The surface this nanobody covered was helical and mostly polar, with glutamates, glutamines, serines and arginines surrounding a few hydrophobic side chains. It belonged to prefoldin subunit beta from Candidatus Pacearchaeota. Every structure and outcome here was computed, and none was checked by experiment.

Target sequence: MDQEKIQELQVLERNLQNFSMQRQAFQMELNEAENALNEIKNSSSDIYKMTGTIMIKADKEKTVKELEEKKKLLEMRISSIEKQESLVSSNAEKIRKEIEKDKK

Starting nanobody: QVQLAESGGGLVQPGGSLRLSCSASGGYLSVIRMGWYRQAPGKQRELVASIRIVGGGDTNYADSVKGRFTISRDNVEKRVYLEMNNLKPEDTAVYYCNARSVLSDYWGQGTQVTVSS

Folding the sequences together gives this model.
């Protein structure tokens, strides 16, 4: 029994779950931004945004630019988390192979 | 606990194609790699293809299937597919879906693929 390696795997599992939850949250934000962009692009209607308790007409061109910038930032954050997930996953696979070799 | 269900096996003529599917349910968040293994009667179980679920989705293939088989993933639906083209009689086996988590391996019940005239 390799208790130290099993403890390392438990830490890696927690880290992986935390990163995966963060990525999923950012992915939801990215999906919302993409849906908003598609709605604006496919409609000739005016758009409005909630400001406090009222709706105010929004500038389509400015709103599209802001959403595209938000999309780019979210894509960068997701990519960074995916790199962290990949490192954690790779370390976990290595440790698992060491444990499996020692089990006969 | 991850539970796996395979589908898509069957009888096909040499040169034919099949698409295997494996769906995962349960504790998917800790799954780091999924793949397909096969076992012919009287032979050892062997890796066919695997794909990393976490990160960029790097793949690994047995030499005997490179260029003919393609593994892919759908992380939203928690599925892995194996497209098998140009099938040969030596591809005949029971194909098992595998999910490797940080702490455990999980296996499906297997699906029979038979390549015969």
């Amino acid at each position: 029994m390799d208790q130290e390696k099993i403890q390392e795997l438990q830490v890696l599992e927690r880290n992986l779950q935390n990163f995966s939850m963060q990525r999923q949250a950012f992915q939801m934000e990215l999906n919302e931004a993409e849906n908003a962009l598609n709605e604006i692009k496919n409609s000739s209607s005016d758009i409005y945004k909630m400001t406090g308790t009222i709706m105010i007409k929004a500038d389509k061109e400015k709103t599209v630019k802001e959403l595209e910038e938000k999309k780019k930032l979210l894509e960068m954050r997701i990519s960074s988390i995916e790199k962290q997930e990949s490192l954690v996953s790779s370390n976990a696979e290595k440790i698992r192979k060491e444990i499996e070799k020692d089990k006969k | 606990q991850v539970q796996l269900a395979e589908s898509g096996g069957g009888l096909v003529q040499p040169g034919g194609s099949l698409r295997l599917s494996c769906s995962a349910s349960g504790g998917y968040l800790s799954v780091i790699r999924m793949g397909w293994y096969r076992q012919a009667p009287g032979k050892q179980r062997e890796l066919v293809a695997s794909i990393r679920i976490v990160g960029g989705g790097d793949t690994n293939y047995a030499d005997s299937v490179k260029g003919r088989f393609t593994i892919s993933r759908d992380n939203v639906e928690k599925r892995v597919y194996l497209e098998m083209n140009n099938l040969k009689p030596e591809d005949t086996a029971v194909y098992y879906c595998n999910a490797r988590s940080v702490l455990s391996d999980y296996w499906g019940q297997g699906t029979q693929v038979t390549v015969s005239s």

Residues are numbered sequentially along each chain, with no antibody numbering scheme. In each trial, a script made swaps in the best design so far, which at first was the starting nanobody.

## Trial 1: R52H+V54N

The R52H+V54N variant was predicted to keep about the same affinity. In the binder's CDR2, R52 had made a hydrogen bond to the target's S89 and a salt bridge to E93, while V54 lay against L16, E85 and S89. H52 found no lasting partner and N54 touched only E85, so the lost contacts seemed dispensable. Neither swap was kept.

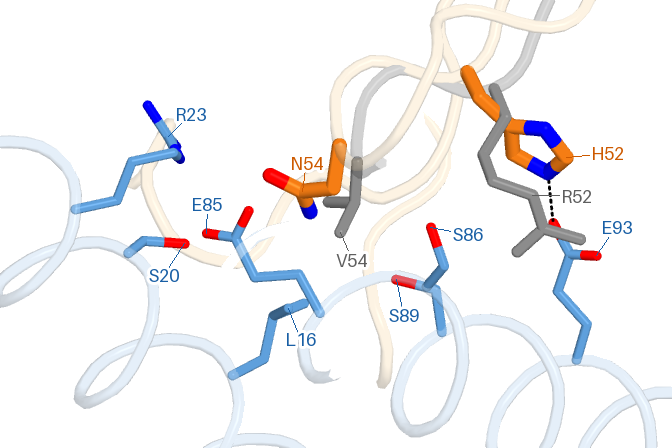
R52H+V54N near the target's L16, E85, S89 and E93, with old side chains gray, new ones orange and target residues blue. These views use one predicted model apiece and draw its polar contacts as dashes; some don't hold up in repeat predictions, and the text doesn't count them.

## Trial 2: L103P

L103P yielded a binder expected to grip less firmly than the starting design. L103, in CDR3, had rested on the target's L9 and E13, and the proline variant could not be placed reliably. Proline shortens the hydrophobic reach and constrains the backbone, and either could have hurt. Leucine stayed.

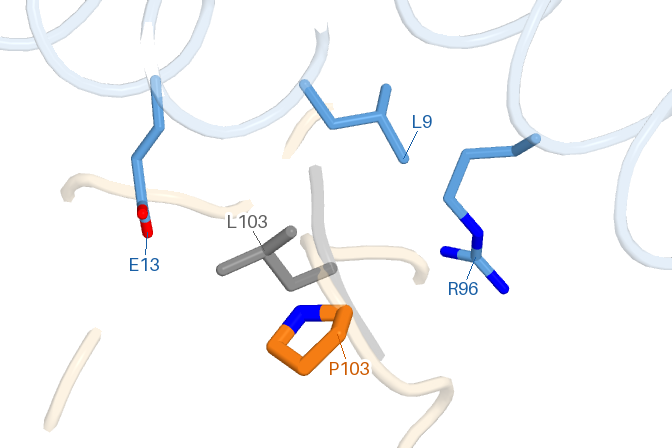
L103P overlaid on the earlier pose, beside the target's L9, E13 and R96.

## Trial 3: V102N+L103Y

Following V102N+L103Y, the target was predicted to be bound worse. These CDR3 neighbors had both covered the target's L9 and E13, with V102 also reaching A92. The variant had no convincing pose and was dropped. A polar amide and a bulky ring may have suited this patch poorly, though the blame could not be divided.

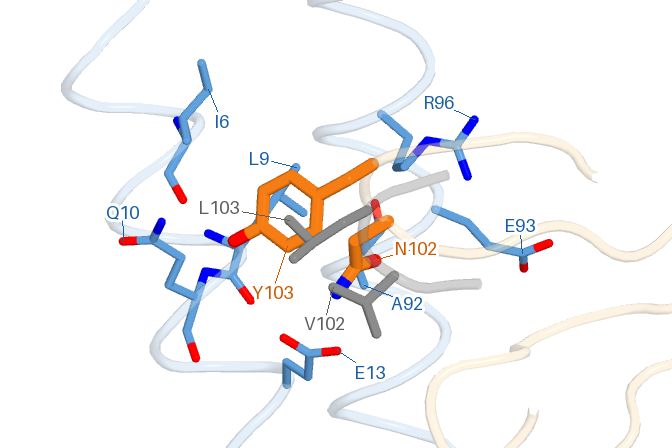
V102N+L103Y overlaid on the earlier pose, near the target's L9, E13 and A92.

## Trial 4: R52H+S104E+D105Q

With R52H+S104E+D105Q in the binder, predicted affinity held. R52's bonds to the target's S89 and E93 disappeared, as did two CDR3 links to its R96: S104's backbone hydrogen bond and D105's salt bridge. New backbone hydrogen bonds, from the binder's I53 to the target's R23 and from G55 to E85, may have compensated. The starting design remained in place.

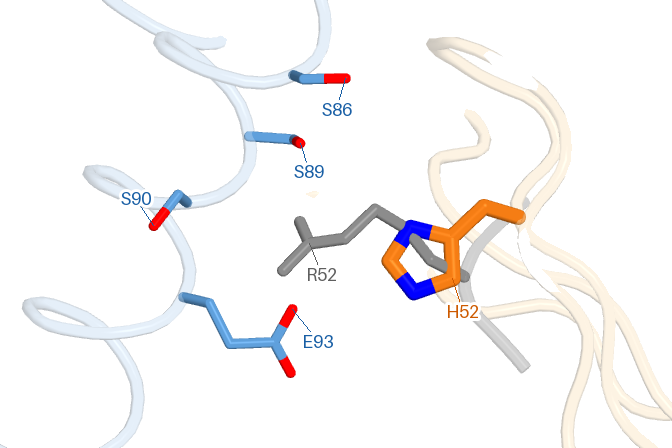
R52H beside the target's S86, S89 and E93.

## Trial 5: L29S+I32S

In terms of predicted binding, L29S+I32S was a step backward. In CDR1, L29 had leaned on the target's Q17, and I32 on S89 and E93. With serines there, no dependable pose emerged, and the pair was discarded. Even polar residues offer carbon atoms to pack against, and serine was perhaps too short to reach them at one or both positions.

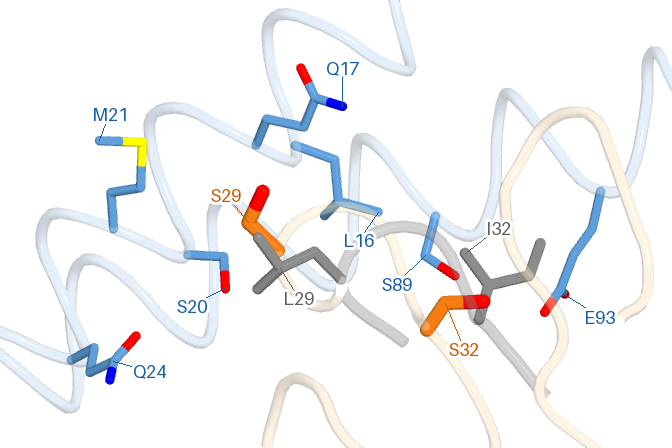
L29S+I32S near the target's Q17, S89 and E93.

## Trial 6: D105E

What D105E did, basically, was leave modelled binding as it was. The binder's D105 had paired with the target's R96 while sitting near the like-charged E100. The longer glutamate engaged neither steadily, so losing an attraction may have been offset by escaping a repulsion. The swap was not carried forward.

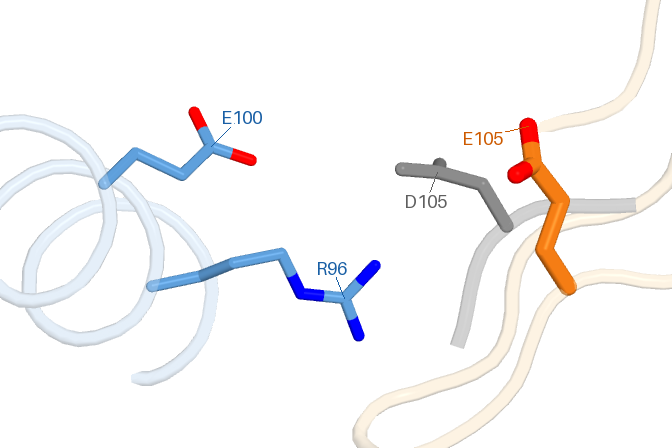
D105E beside the target's R96 and E100.

## Trial 7: L103E

The L103E variant was predicted to lose affinity. Where leucine had covered the target's L9 and E13, glutamate left the binder's position uncertain. An acid would be a poor neighbor for both a hydrocarbon and another acid. Together with the proline and tyrosine variants, this suggested a preference for leucine's shape and oiliness, and L103 stayed.

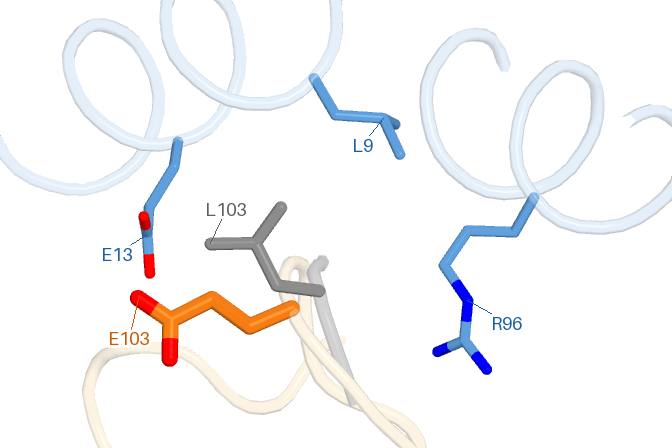
L103E overlaid on the earlier pose, beside the target's L9, E13 and R96.

## Trial 8: I32V+R100K+S104T

I32V+R100K+S104T gave a binder expected to grip just about as firmly. Its V32 still met the target's S89 but no longer E93. In CDR3, K100 only grazed the target's R96, which R100 had pressed against despite their shared charge, and T104 preserved the backbone hydrogen bond to R96. These conservative swaps seemed tolerable together, but were not adopted.

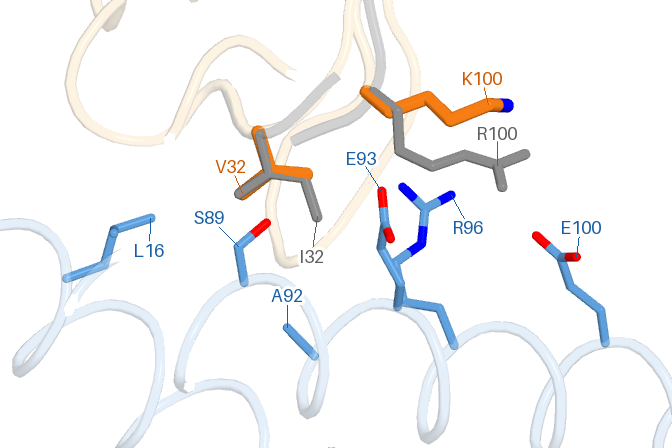
I32V and R100K near the target's S89, E93, R96 and E100.

## Trial 9: L29H+I32L

After L29H+I32L, the target was predicted to be bound far better. The binder's H29 still lay on the target's Q17 and added a hydrogen bond to E13, while L32 extended the packing on S89 and E93 to A92. Histidine can both pack and hydrogen bond, which plausibly suited this polar helix, although neither swap was tried alone. This became the best design so far.

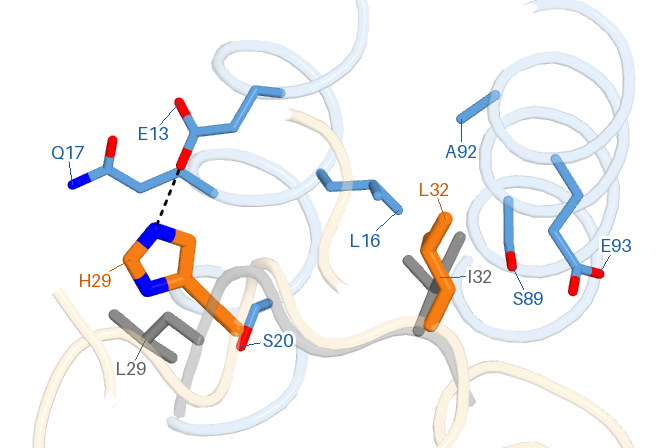
L29H+I32L among the target's E13, Q17, S89, A92 and E93.

## Trial 10: V31A+V54A+G56P

When V31A+V54A+G56P went into the binder, predicted affinity rose. In CDR2, V54 had been touching the target's E85 and S89, whereas A54 settled on L16. P56 met the target's E82, where glycine had made no steady contact, and A31 in CDR1 just brushed L16.

The binder's H29 also gained a hydrogen bond to the target's S20 and packing on M21, while R33 lost its salt bridge to E93. The smaller side chains and stiffer loop may jointly have allowed a closer fit. All three swaps were carried forward.

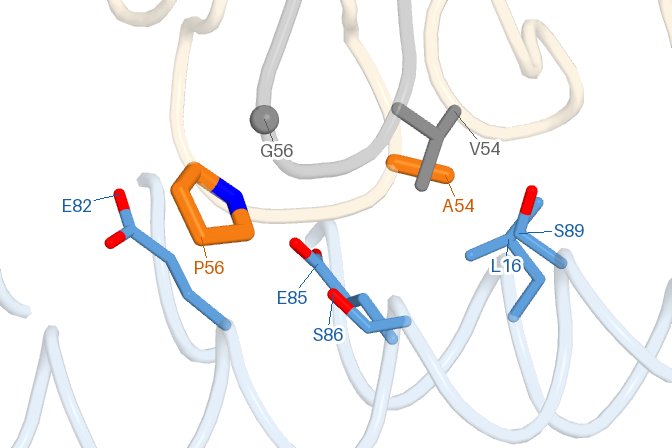
V54A and G56P beside the target's L16, E82, E85 and S89.

## Trial 11: A54K

For computed binding, A54K was a large step backward. Lysine gave up alanine's contact with the target's L16, forming a salt bridge with E85 but approaching the positive R23. The binder's R33 regained its bridge to E93, yet H29 lost hold of the target's Q17 and S20. The long, charged side chain apparently shifted the fit at a cost the salt bridges could not repay. Alanine stayed.

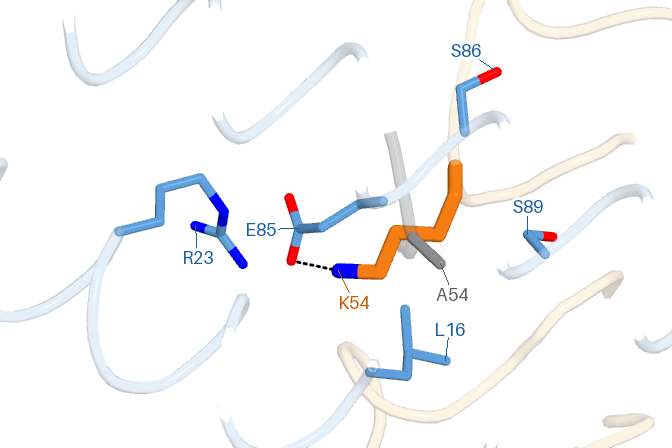
A54K among the target's L16, R23, E85 and S89.

## Trial 12: R52N

The effect of R52N was to boost predicted binding. By now the binder's R52 only skimmed the target's S86 and S89, and asparagine made no persistent contact, so the contacts did not explain the gain. Shedding a long, underused side chain may have helped, though histidine had brought no gain in earlier combinations. N52 joined the best design so far.

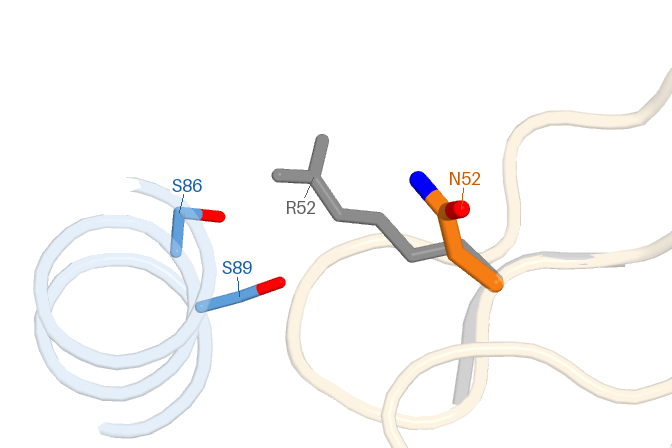
R52N beside the target's S86 and S89.

## Trial 13: S30Y+G55I+R100K

The S30Y+G55I+R100K variant was predicted to lose a great deal of affinity. The binder's S30 had been hydrogen bonding to the target's E13 and Q17, G55's backbone to R23 and E85, and R100 now formed salt bridges with E93 and E100. The variant found no credible pose and was set aside. Bulk at the two small positions was a plausible cause, but R100K, tolerated earlier, now also put salt bridges at risk.

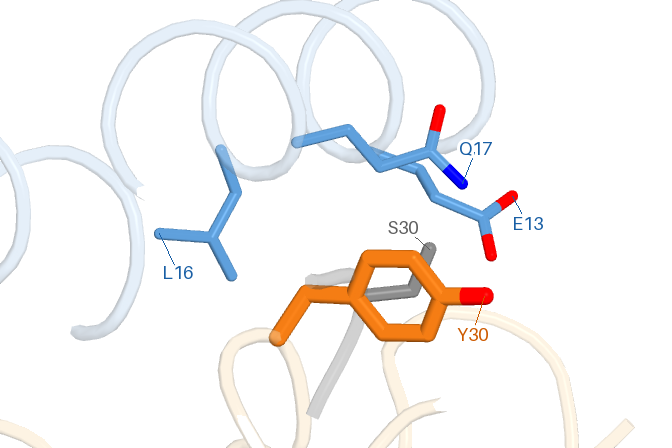
S30Y near the target's E13, L16 and Q17.

## Trial 14: A54S+G55N+D105N

A54S+G55N+D105N produced a binder expected to grip far less firmly. The swaps removed the alanine lying on the target's L16, the glycine bonded to R23 and E85, and the charge paired with R96. No pose could be trusted, and none of them was kept. Since D105's salt bridge had been expendable earlier, suspicion fell on CDR2, where glycine may allow a backbone shape that other residues adopt less easily.

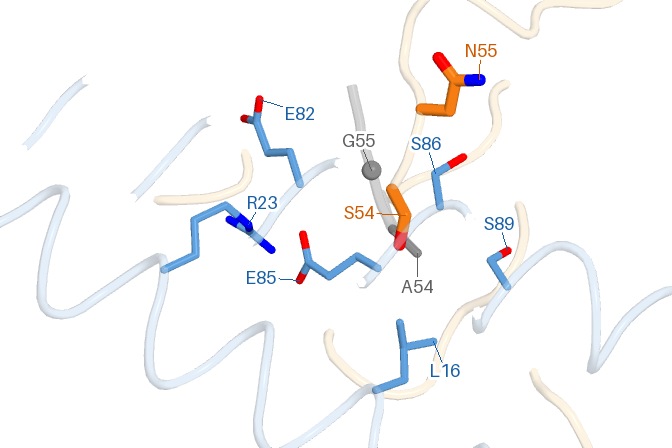
A54S and G55N near the target's L16, R23 and E85.

## Trial 15: H29A+S101Y

Following H29A+S101Y, the target was predicted to be bound far worse. The binder's H29 had spread across the target's Q17, S20, M21 and Q24, hydrogen bonding to S20 and Q24. Alanine managed only a backbone hydrogen bond to S20, and neighboring S30 let go of E13. In CDR3, Y101 kept serine's backbone bond to the target's R96, making the missing histidine the likelier cause. Both swaps were rejected.

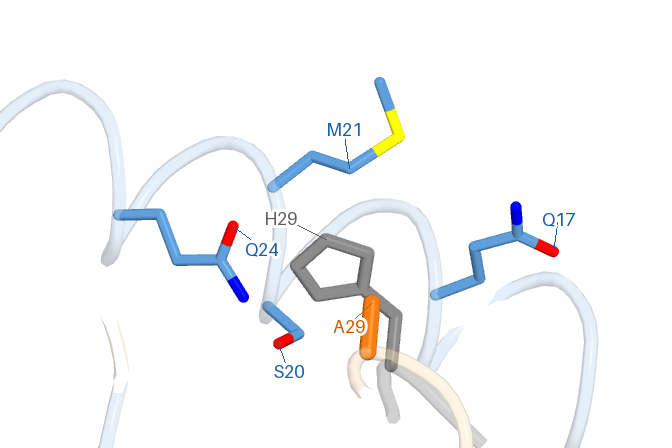
H29A facing the target's Q17, S20, M21 and Q24.

## Trial 16: S30I+L103V

With S30I+L103V, modelled affinity fell. The binder's I30 lay against the target's E13 and Q17 but could not make serine's hydrogen bonds. The shorter V103 hardly reached L9 and E13, where leucine had packed on both and on Q10. The binder's R100 also lost its salt bridge to the target's E100. Either swap could have been responsible, and neither was kept.

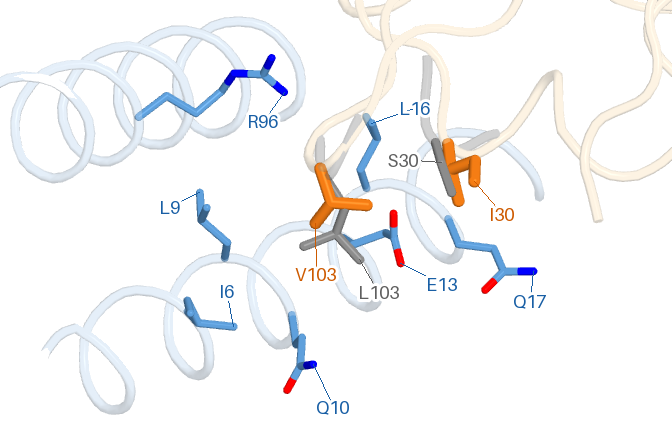
S30I+L103V near the target's L9, Q10, E13 and Q17.

## What the target wants

The best design overall came from trial 12 and carried L29H+V31A+I32L+R52N+V54A+G56P. It was predicted to bind far better than the start, with a confidently modelled interface.

Final nanobody: QVQLAESGGGLVQPGGSLRLSCSASGGYHSALRMGWYRQAPGKQRELVASINIAGPGDTNYADSVKGRFTISRDNVEKRVYLEMNNLKPEDTAVYYCNARSVLSDYWGQGTQVTVSS

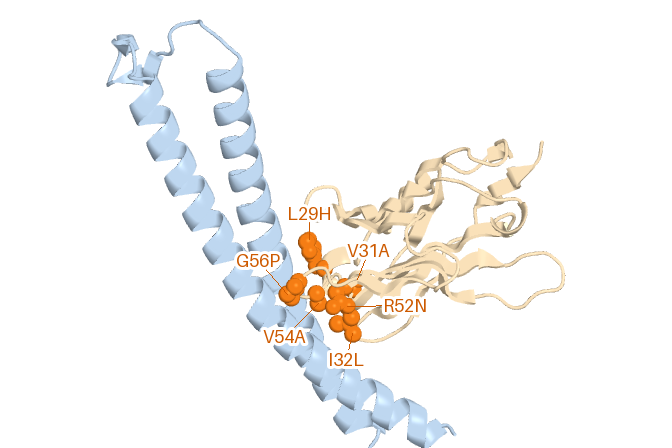
The final complex, with the target pale blue, the binder pale orange and side chains that differ from the start as orange spheres.

In CDR1, the predictions favored side chains that pack and hydrogen bond along the target's E13 to Q24 stretch: histidine at binder position 29 and a small, polar serine at 30. Leucine at 32 covered the target's S89 and E93. In CDR2, they favored asparagine over arginine at 52, alanine at 54 against the target's L16, glycine at 55 bonding through its backbone to R23 and E85, and proline at 56 against E82. Several of these preferences rested on combined swaps.

In CDR3, they favored hydrophobic V102 and especially L103 over the target's L9 and E13. The binder's R100 paired with the target's E93 and E100, and S101's backbone held R96. The framework contributed too, with R73 bridging to the target's E82 and V76 resting on Q27 and M28.

The predictions argued against lysine at binder position 54 and proline or glutamate at 103, and more tentatively against shrinking 29 or enlarging 30 and 55. Despite this target's many charges, they appeared to reward a close fit more reliably than an added salt bridge.